# Nanobody variants against an Acinetobacter DUF2282 domain-containing protein

The starting design is a 121-residue nanobody (VHH) that sits against a mostly helical patch of an Acinetobacter DUF2282 domain-containing protein. All structures and binding effects here are computed, not measured, and may be mistaken.

Target: MKRLFALGFLCVLPILTFAGNKEVKPKLDLNQCKEILGAAIFNGVLEEVCGFNGGVKESLKEIYEKGQCRYTVPQSTVDTLAKDVLEDSRMRYKAFGEKAFCDANLKGYTDLMD

Starting nanobody: EVQLVESGGGLVQPGGSLRLSCAASGRTSGIDMVGWFRQAPGKGRELVASISWSSGRTYYPDSVEGRFTISRDNAKRMVYLQMNSLRAEDTAVYYCAADTSEDFSEDWDYWGQGTQVTVSS

Predicted starting complex, target first:
Amino acid sequence: MKRLFALGFLCVLPILTFAGNKEVKPKLDLNQCKEILGAAIFNGVLEEVCGFNGGVKESLKEIYEKGQCRYTVPQSTVDTLAKDVLEDSRMRYKAFGEKAFCDANLKGYTDLMD
Amino acid sequence: EVQLVESGGGLVQPGGSLRLSCAASGRTSGIDMVGWFRQAPGKGRELVASISWSSGRTYYPDSVEGRFTISRDNAKRMVYLQMNSLRAEDTAVYYCAADTSEDFSEDWDYWGQGTQVTVSS
């Protein structure tokens, strides 16, 4: 249990590094699932709005599914999180414009690529 | 169509406070968010606060965070900007703007006429 959670963050790696070769992972908890979902939605916005094409949204969706998050996160929480992330993203985009919005998020996006 | 009218601008001493108001009228049911912008002489227009009409979520740039507070009263169709600890660099024309598009567009659909804020000894 203790080692598994440590590996969950250092060698899950798996959650945070998005490694390509995967063992069966333990079921992720609600907070981990929400973080992954929020990241998938936001990086999906970056792909649509900024034209980033590193496959980050799809990689995060894969981790979400392999972590069994579909069975952990209520649909109402999915809807609320999506609304919140999209709203926050629009607010930032309209504050800075496309160029500045995309430039500010490029590093974070590329750090998630594998 | 939405109309926006700002009020509350004026002359204030450094360190002082001022509260701006924005009254929205017309077809306000489609408003997604309202923002306060400012424009100093010779500079571009910049956002200083925004608020979601439905959720009340707020956004502030680093330059004003902690000194400015945006709020709304949906029943009165009002948006407010409380400005505290004012500095000379806050001197500008302040504009209220509304966006109705719920998309990733740089343009805001409706703008008020602006109200002058002057911070001077």
């Amino acid at each position: 249990m203790k080692r598994l959670f440590a590996l969950g963050f250092l060698c899950v790696l798996p959650i945070l590094t998005f490694a390509g070769n995967k063992e069966v992972k333990p079921k992720l908890d609600l907070n981990q699932c929400k973080e992954i979902l929020g990241a998938a939605i936001f990086n999906g916005v970056l792909e649509e709005v900024c034209g980033f094409n590193g496959g980050v949204k799809e990689s995060l969706k894969e981790i979400y599914e392999k972590g069994q998050c579909r069975y952990t996160v209520p649909q109402s929480t999915v809807d609320t999180l999506a609304k919140d992330v999209l709203e926050d993203s629009r607010m930032r985009y309209k504050a800075f414009g496309e160029k500045a919005f995309c430039d500010a998020n490029l590093k974070g996006y590329t750090d998630l690529m594998d | 169509e939405v109309q926006l009218v700002e009020s509350g601008g004026g002359l204030v001493q450094p360190g002082g406070s001022l509260r701006l108001s924005c009254a929205a009228s017309g077809r306000t049911s489609g408003i997604d968010m309202v923002g306060w912008f400012r424009q100093a002489p010779g500079k571009g227009r910049e956002l200083v606060a925004s608020i979601s009409w439905s959720s009340g979520r707020t956004y502030y740039p680093d330059s004003v965070e902690g000194r400015f507070t945006i709020s709304r009263d949906n029943a009165k169709r009002m948006v407010y900007l409380q400005m505290n600890s004012l500095r000379a660099e806050d001197t500008a024309v302040y504009y209220c703007a509304a966006d109705t598009s719920e998309d990733f567009s740089e343009d805001w659909d409706y703008w008020g006429q602006g109200t002058q804020v002057t911070v001077s000894s």

Numbering is sequential along each chain, with no antibody scheme. The nanobody's CDR2 faces acidic target residues D84, E87 and D88, while M33 in CDR1 lies against target R90, M91 and K94. In CDR3, F104 rests among target V45, V49, S89, R90 and Y93, and D99, D103, S105 and W108 gather around target K94. Each variant is made from, and compared with, the best design so far, called the incumbent.

1. M33->I with D103->L scores about level with the starting design, which remains the incumbent. The shorter, branched I33 keeps target M91 but lets go of R90 and K94. In CDR3, L103 gives up a salt bridge and backbone hydrogen bond to target K94, while the nanobody's D107 gains a backbone bond there, perhaps compensating.

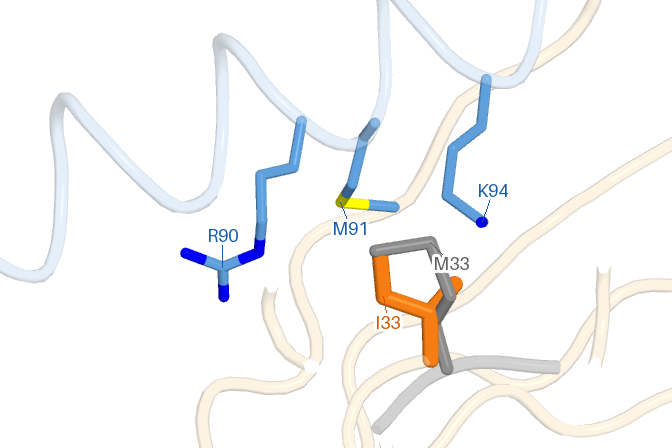
M33->I near target R90, M91 and K94, with the old side chain gray, the new one orange and target residues blue. Dashes in these pictures mark polar contacts in a single prediction; the description keeps to bonds found in a majority of the models.

2. D32->N with M33->I leaves predicted binding about unchanged. Neutralizing CDR1 position 32 removes both a salt bridge to target R90 and a like-charge approach to E87, effects that may cancel. I33 again packs only against target M91.

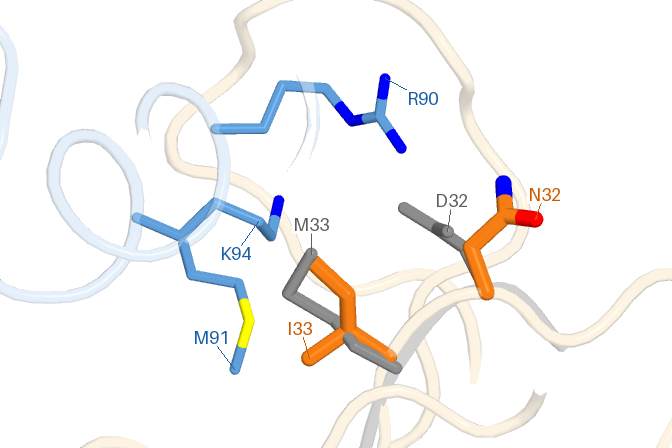
M33->I and D32->N beside target R90, M91 and K94.

3. S54->L with S105->K is disfavored by the calculation. In CDR2, S54 grazes target K83 and E87, whereas leucine finds no lasting partner. K105 forms a salt bridge with target E98, but the backbone hydrogen bond to K94 disappears, possibly a poor trade.

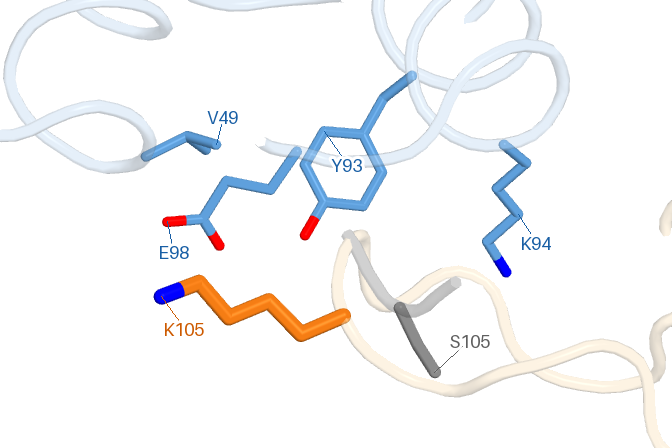
S105->K with target V49, Y93, K94 and E98.

4. R57->N with E106->S makes little difference to the calculation. R57 forms salt bridges with target D84 and E87 and packs along E87, D88 and M91; asparagine offers just a hydrogen bond to E87. S106 loses the packing on target Y93 and G97 and the bond to the E98 backbone. Neither long, charged side chain seems essential.

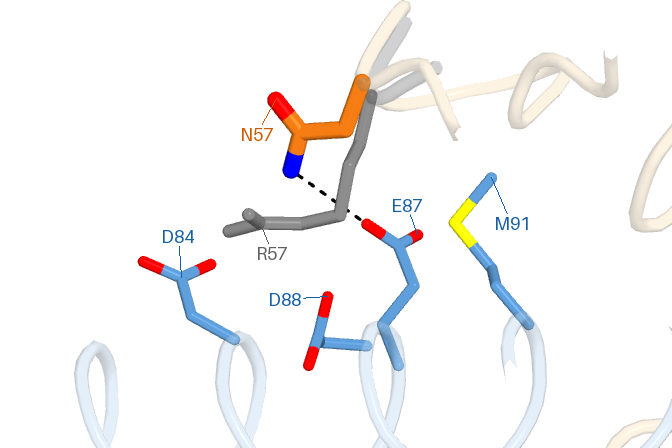
R57->N facing target D84, E87, D88 and M91.

5. M33->Y with R57->M scores far below the incumbent. Y33 hydrogen-bonds to target R90 and keeps M91 but loses K94, while M57 packs against target D88 and M91 without salt bridges. Since variant 4 tolerates losing the arginine, the bulky tyrosine is the likelier culprit, though it is not tested alone.

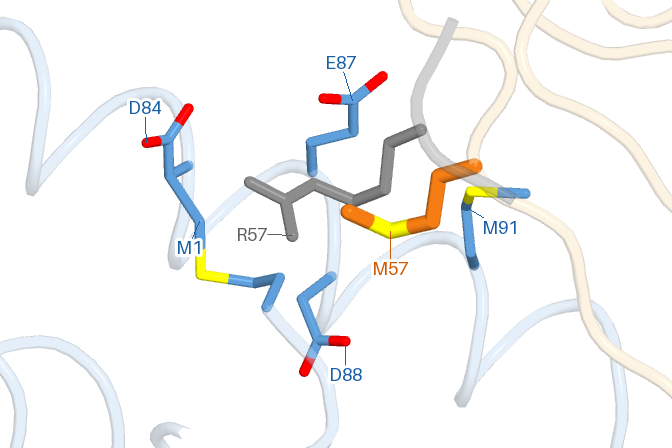
R57->M with target M1, D84, E87, D88 and M91.

6. M33->Q with S52->R is predicted to diminish binding sharply. Polar Q33 retains only target M91. In CDR2, R52 replaces serine's hydrogen bond to target E87 with a salt bridge, but the nanobody's S55 and R57 lose their bonds to that glutamate. The long arginine may displace its neighbors.

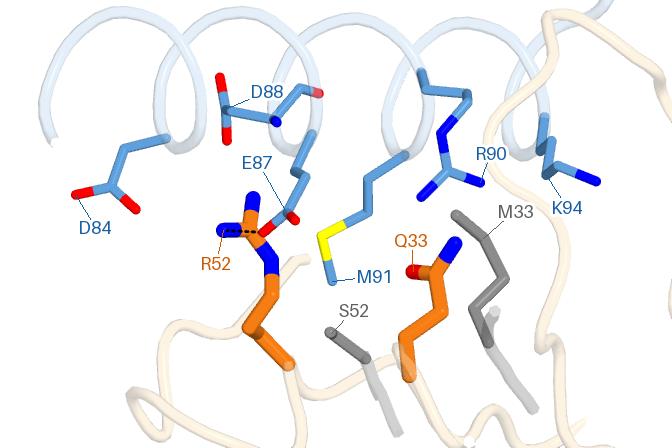
S52->R and M33->Q among target D84, E87, D88, R90, M91 and K94.

7. M33->I with E106->V is computed to be roughly neutral. This time I33 reaches target K94 as well as M91. V106 keeps the packing on target Y93 but loses G97 and the hydrogen bond to the E98 backbone, again suggesting that this bond matters little.

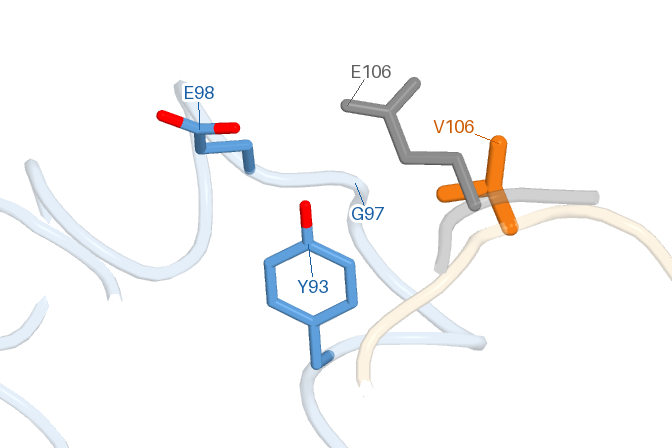
E106->V next to target Y93, G97 and E98.

8. S52->K with D99->F is strongly disfavored, and the calculation cannot place the nanobody reliably. Lysine puts a long chain where a small serine meets target E87, and phenylalanine removes the charge that pairs CDR3 with target K94. Either could be responsible.

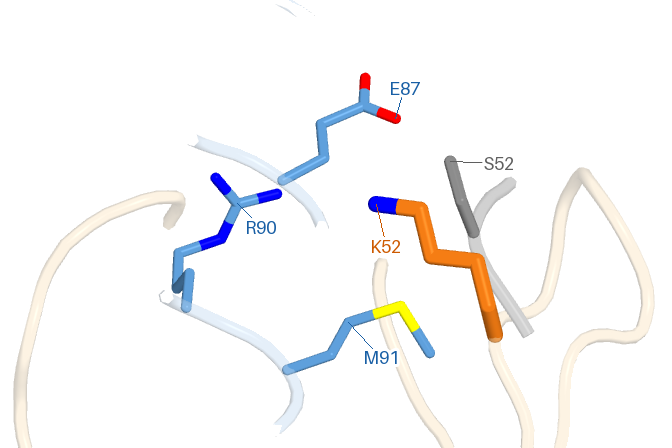
S52->K with target E87, R90 and M91.

9. S52->T with E102->W scores above the starting design and becomes the incumbent. T52 loses the hydrogen bond to target E87 but packs against both E87 and M91, plausibly through its extra methyl group. CDR3 position 102 only brushes target R90, before and after. The nanobody's R57 shifts a salt bridge from target D84 to D88, and its D107 gains a backbone bond to K94. The credit cannot be divided between the mutations.

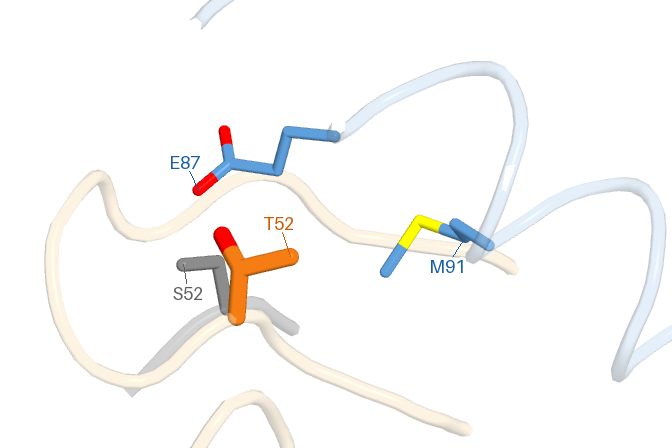
S52->T beside target E87 and M91.

10. T52->S with W102->T is computed to be unfavorable. Serine regains the hydrogen bond to target E87 but gives up the packing on E87 and M91. T102 stays at the fringe of target R90, and the nanobody's M33 loses contact with that arginine. The incumbent's pair is preferred, but changing both again isolates neither.

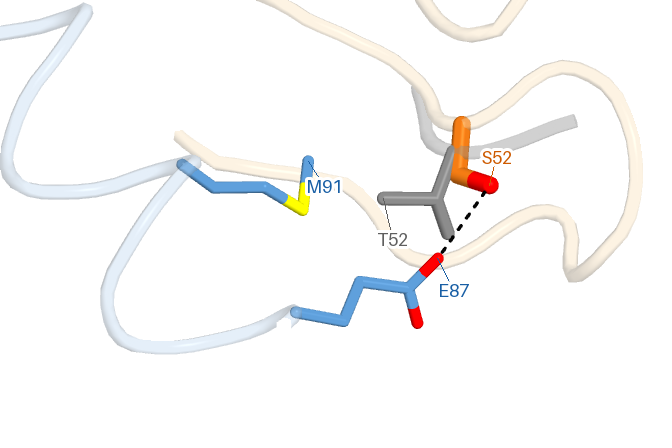
T52->S beside target E87 and M91.

11. F104->W with E106->S scores far below the incumbent. Tryptophan touches the same target residues as phenylalanine, so the contacts alone do not explain the drop. S106 exchanges target G97 and the E98 backbone for packing on K94. Because variant 4 tolerates that serine, the larger ring may be a poor fit.

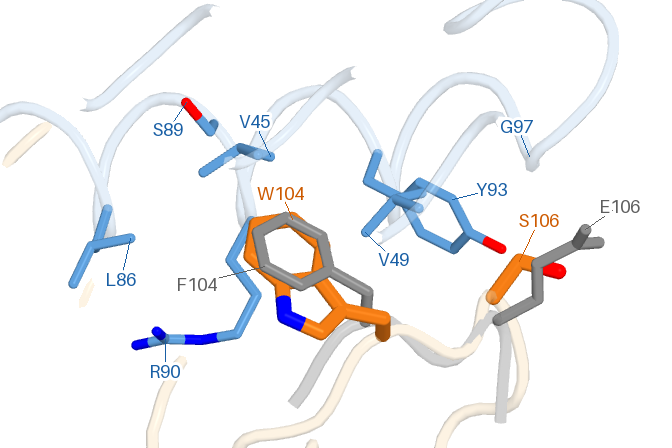
F104->W and E106->S with target V45, V49, L86, S89, R90, Y93 and G97.

12. S50->A with R57->L produces no clear change in predicted binding and is not kept. In CDR2, A50 packs against target M91, which serine only skims. L57 keeps its packing on target D88 but loses M91 and the salt bridges. New hydrogen bonds, from the nanobody's T52 to target E87 and from its S105 to K94, may offset this.

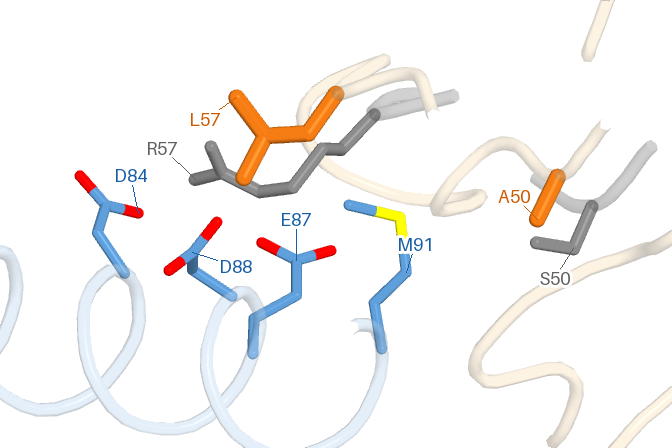
R57->L and S50->A near target D84, E87, D88 and M91.

13. M33->W with F104->Q is computed to be highly unfavorable, with no dependable binding pose. A large ring replaces the flexible methionine beside target M91, and a polar amide replaces the phenyl ring beside target V45, V49 and Y93. Both changes plausibly disrupt nonpolar packing.

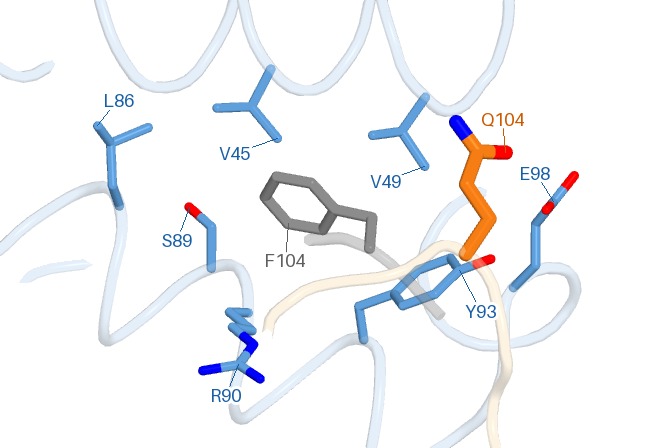
F104->Q with target V45, V49, L86, S89, R90, Y93 and E98.

14. The calculation heavily disfavors S55->N with S105->V and settles on no convincing pose. In the incumbent, S55 hydrogen-bonds to target E87 and S105 makes a backbone bond to target K94. Larger side chains may disturb these loop positions, but there are no reliable new contacts to confirm it.

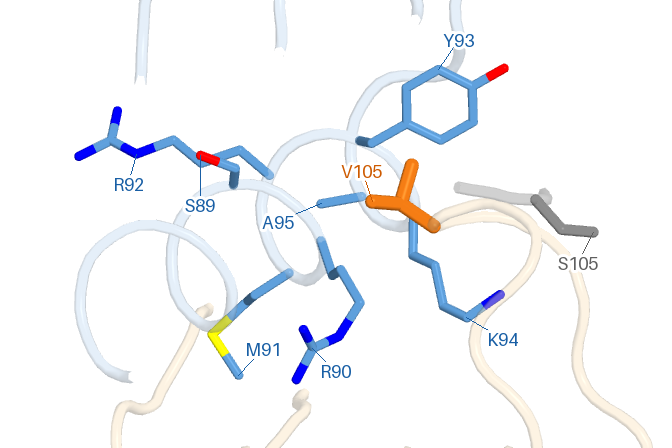
S105->V laid onto the earlier design's pose, with target S89, R90, M91, R92, Y93, K94 and A95.

15. M33->S with S55->D is predicted to diminish binding greatly, and the placement is again uncertain. Serine is probably too short to cover target R90, M91 and K94 as methionine does. Aspartate would put a negative charge where a hydroxyl bonds to target E87.

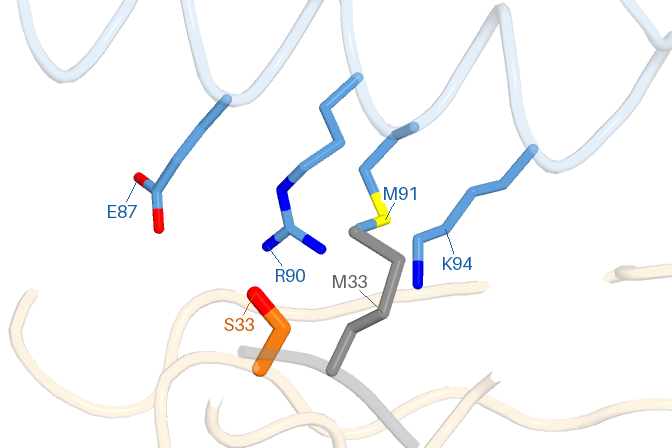
M33->S with target E87, R90, M91 and K94.

16. S50->M with E106->Q is predicted to boost binding, and this variant takes over as incumbent. Where S50 hardly reaches target M91, the long, nonpolar M50 packs against M91, K94 and A95. Q106 keeps target G97, moves its hydrogen bond from the E98 backbone to that of K94, and packs on K94 too. The nanobody's W102 now lies against target R90. Fuller packing probably helps, though neither mutation is isolated.

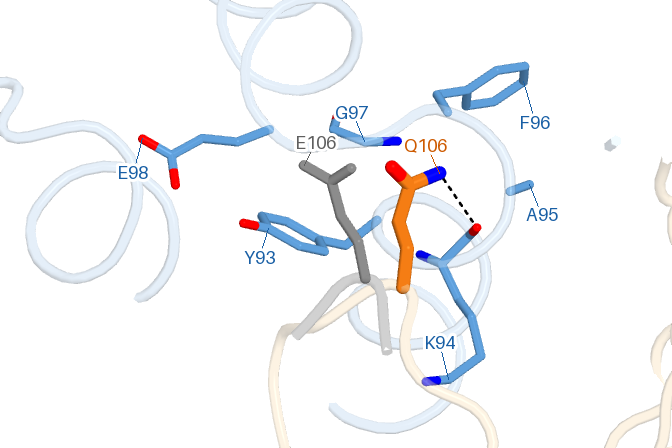
E106->Q with target Y93, K94, A95, F96, G97 and E98.

17. T58->V with F104->L scores below the new incumbent. CDR2 position 58 stays marginal to target M91 either way. L104 keeps target S89, R90 and Y93 but no longer reaches V45 and V49, which is the likelier cause of the decline.

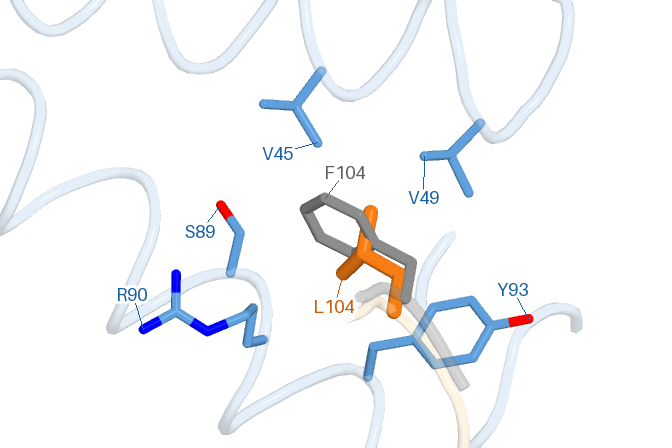
F104->L among target V45, V49, S89, R90 and Y93.

18. S105->L with D107->S is disfavored by the calculation. L105 preserves the backbone bond to target K94, but S107 loses its own, and the nanobody's W108 no longer packs there. New bonds to that lysine from the nanobody's S101 and D103 apparently do not make up the difference.

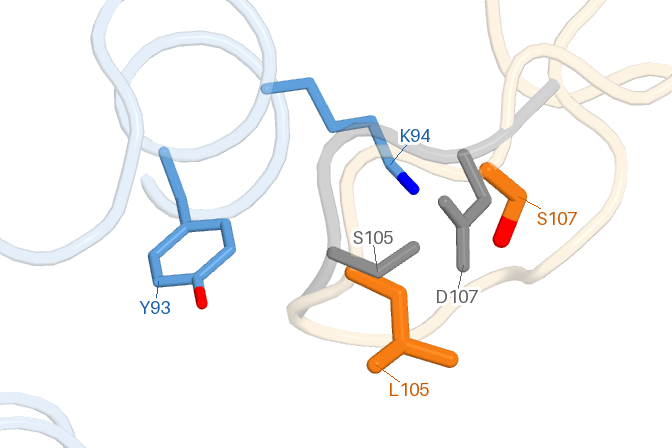
S105->L and D107->S near target Y93 and K94.

The best design overall is variant 16, carrying S50->M, S52->T, E102->W and E106->Q. It scores far above the starting design, with a confidently predicted interface.

Final nanobody: EVQLVESGGGLVQPGGSLRLSCAASGRTSGIDMVGWFRQAPGKGRELVAMITWSSGRTYYPDSVEGRFTISRDNAKRMVYLQMNSLRAEDTAVYYCAADTSWDFSQDWDYWGQGTQVTVSS

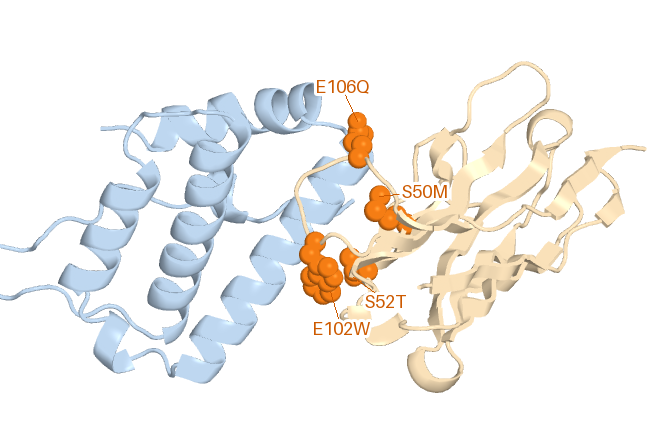
The final complex, with the target pale blue, the nanobody pale orange and side chains that differ from the start as orange spheres.

The predictions favor nonpolar packing around target M91 and K94, with polar partners for E87 and K94. On the nanobody, that means methionine or isoleucine at 33, methionine at 50 with glutamine at 106, and threonine at 52 with tryptophan at 102. Phenylalanine at 104 best suits the patch around target V45, V49 and Y93. The nanobody's S55 bonds to target E87, while its D99, S105, D107 and W108 hold K94; all are best retained. The charges at nanobody positions 32, 57 and 103 appear dispensable.

The calculation disfavors variants with aromatic or polar residues at nanobody position 33, long basic residues at 52, larger residues at 55 or 105, or tryptophan, leucine or glutamine at 104. Every variant pairs two mutations, so these position-by-position preferences remain inferences.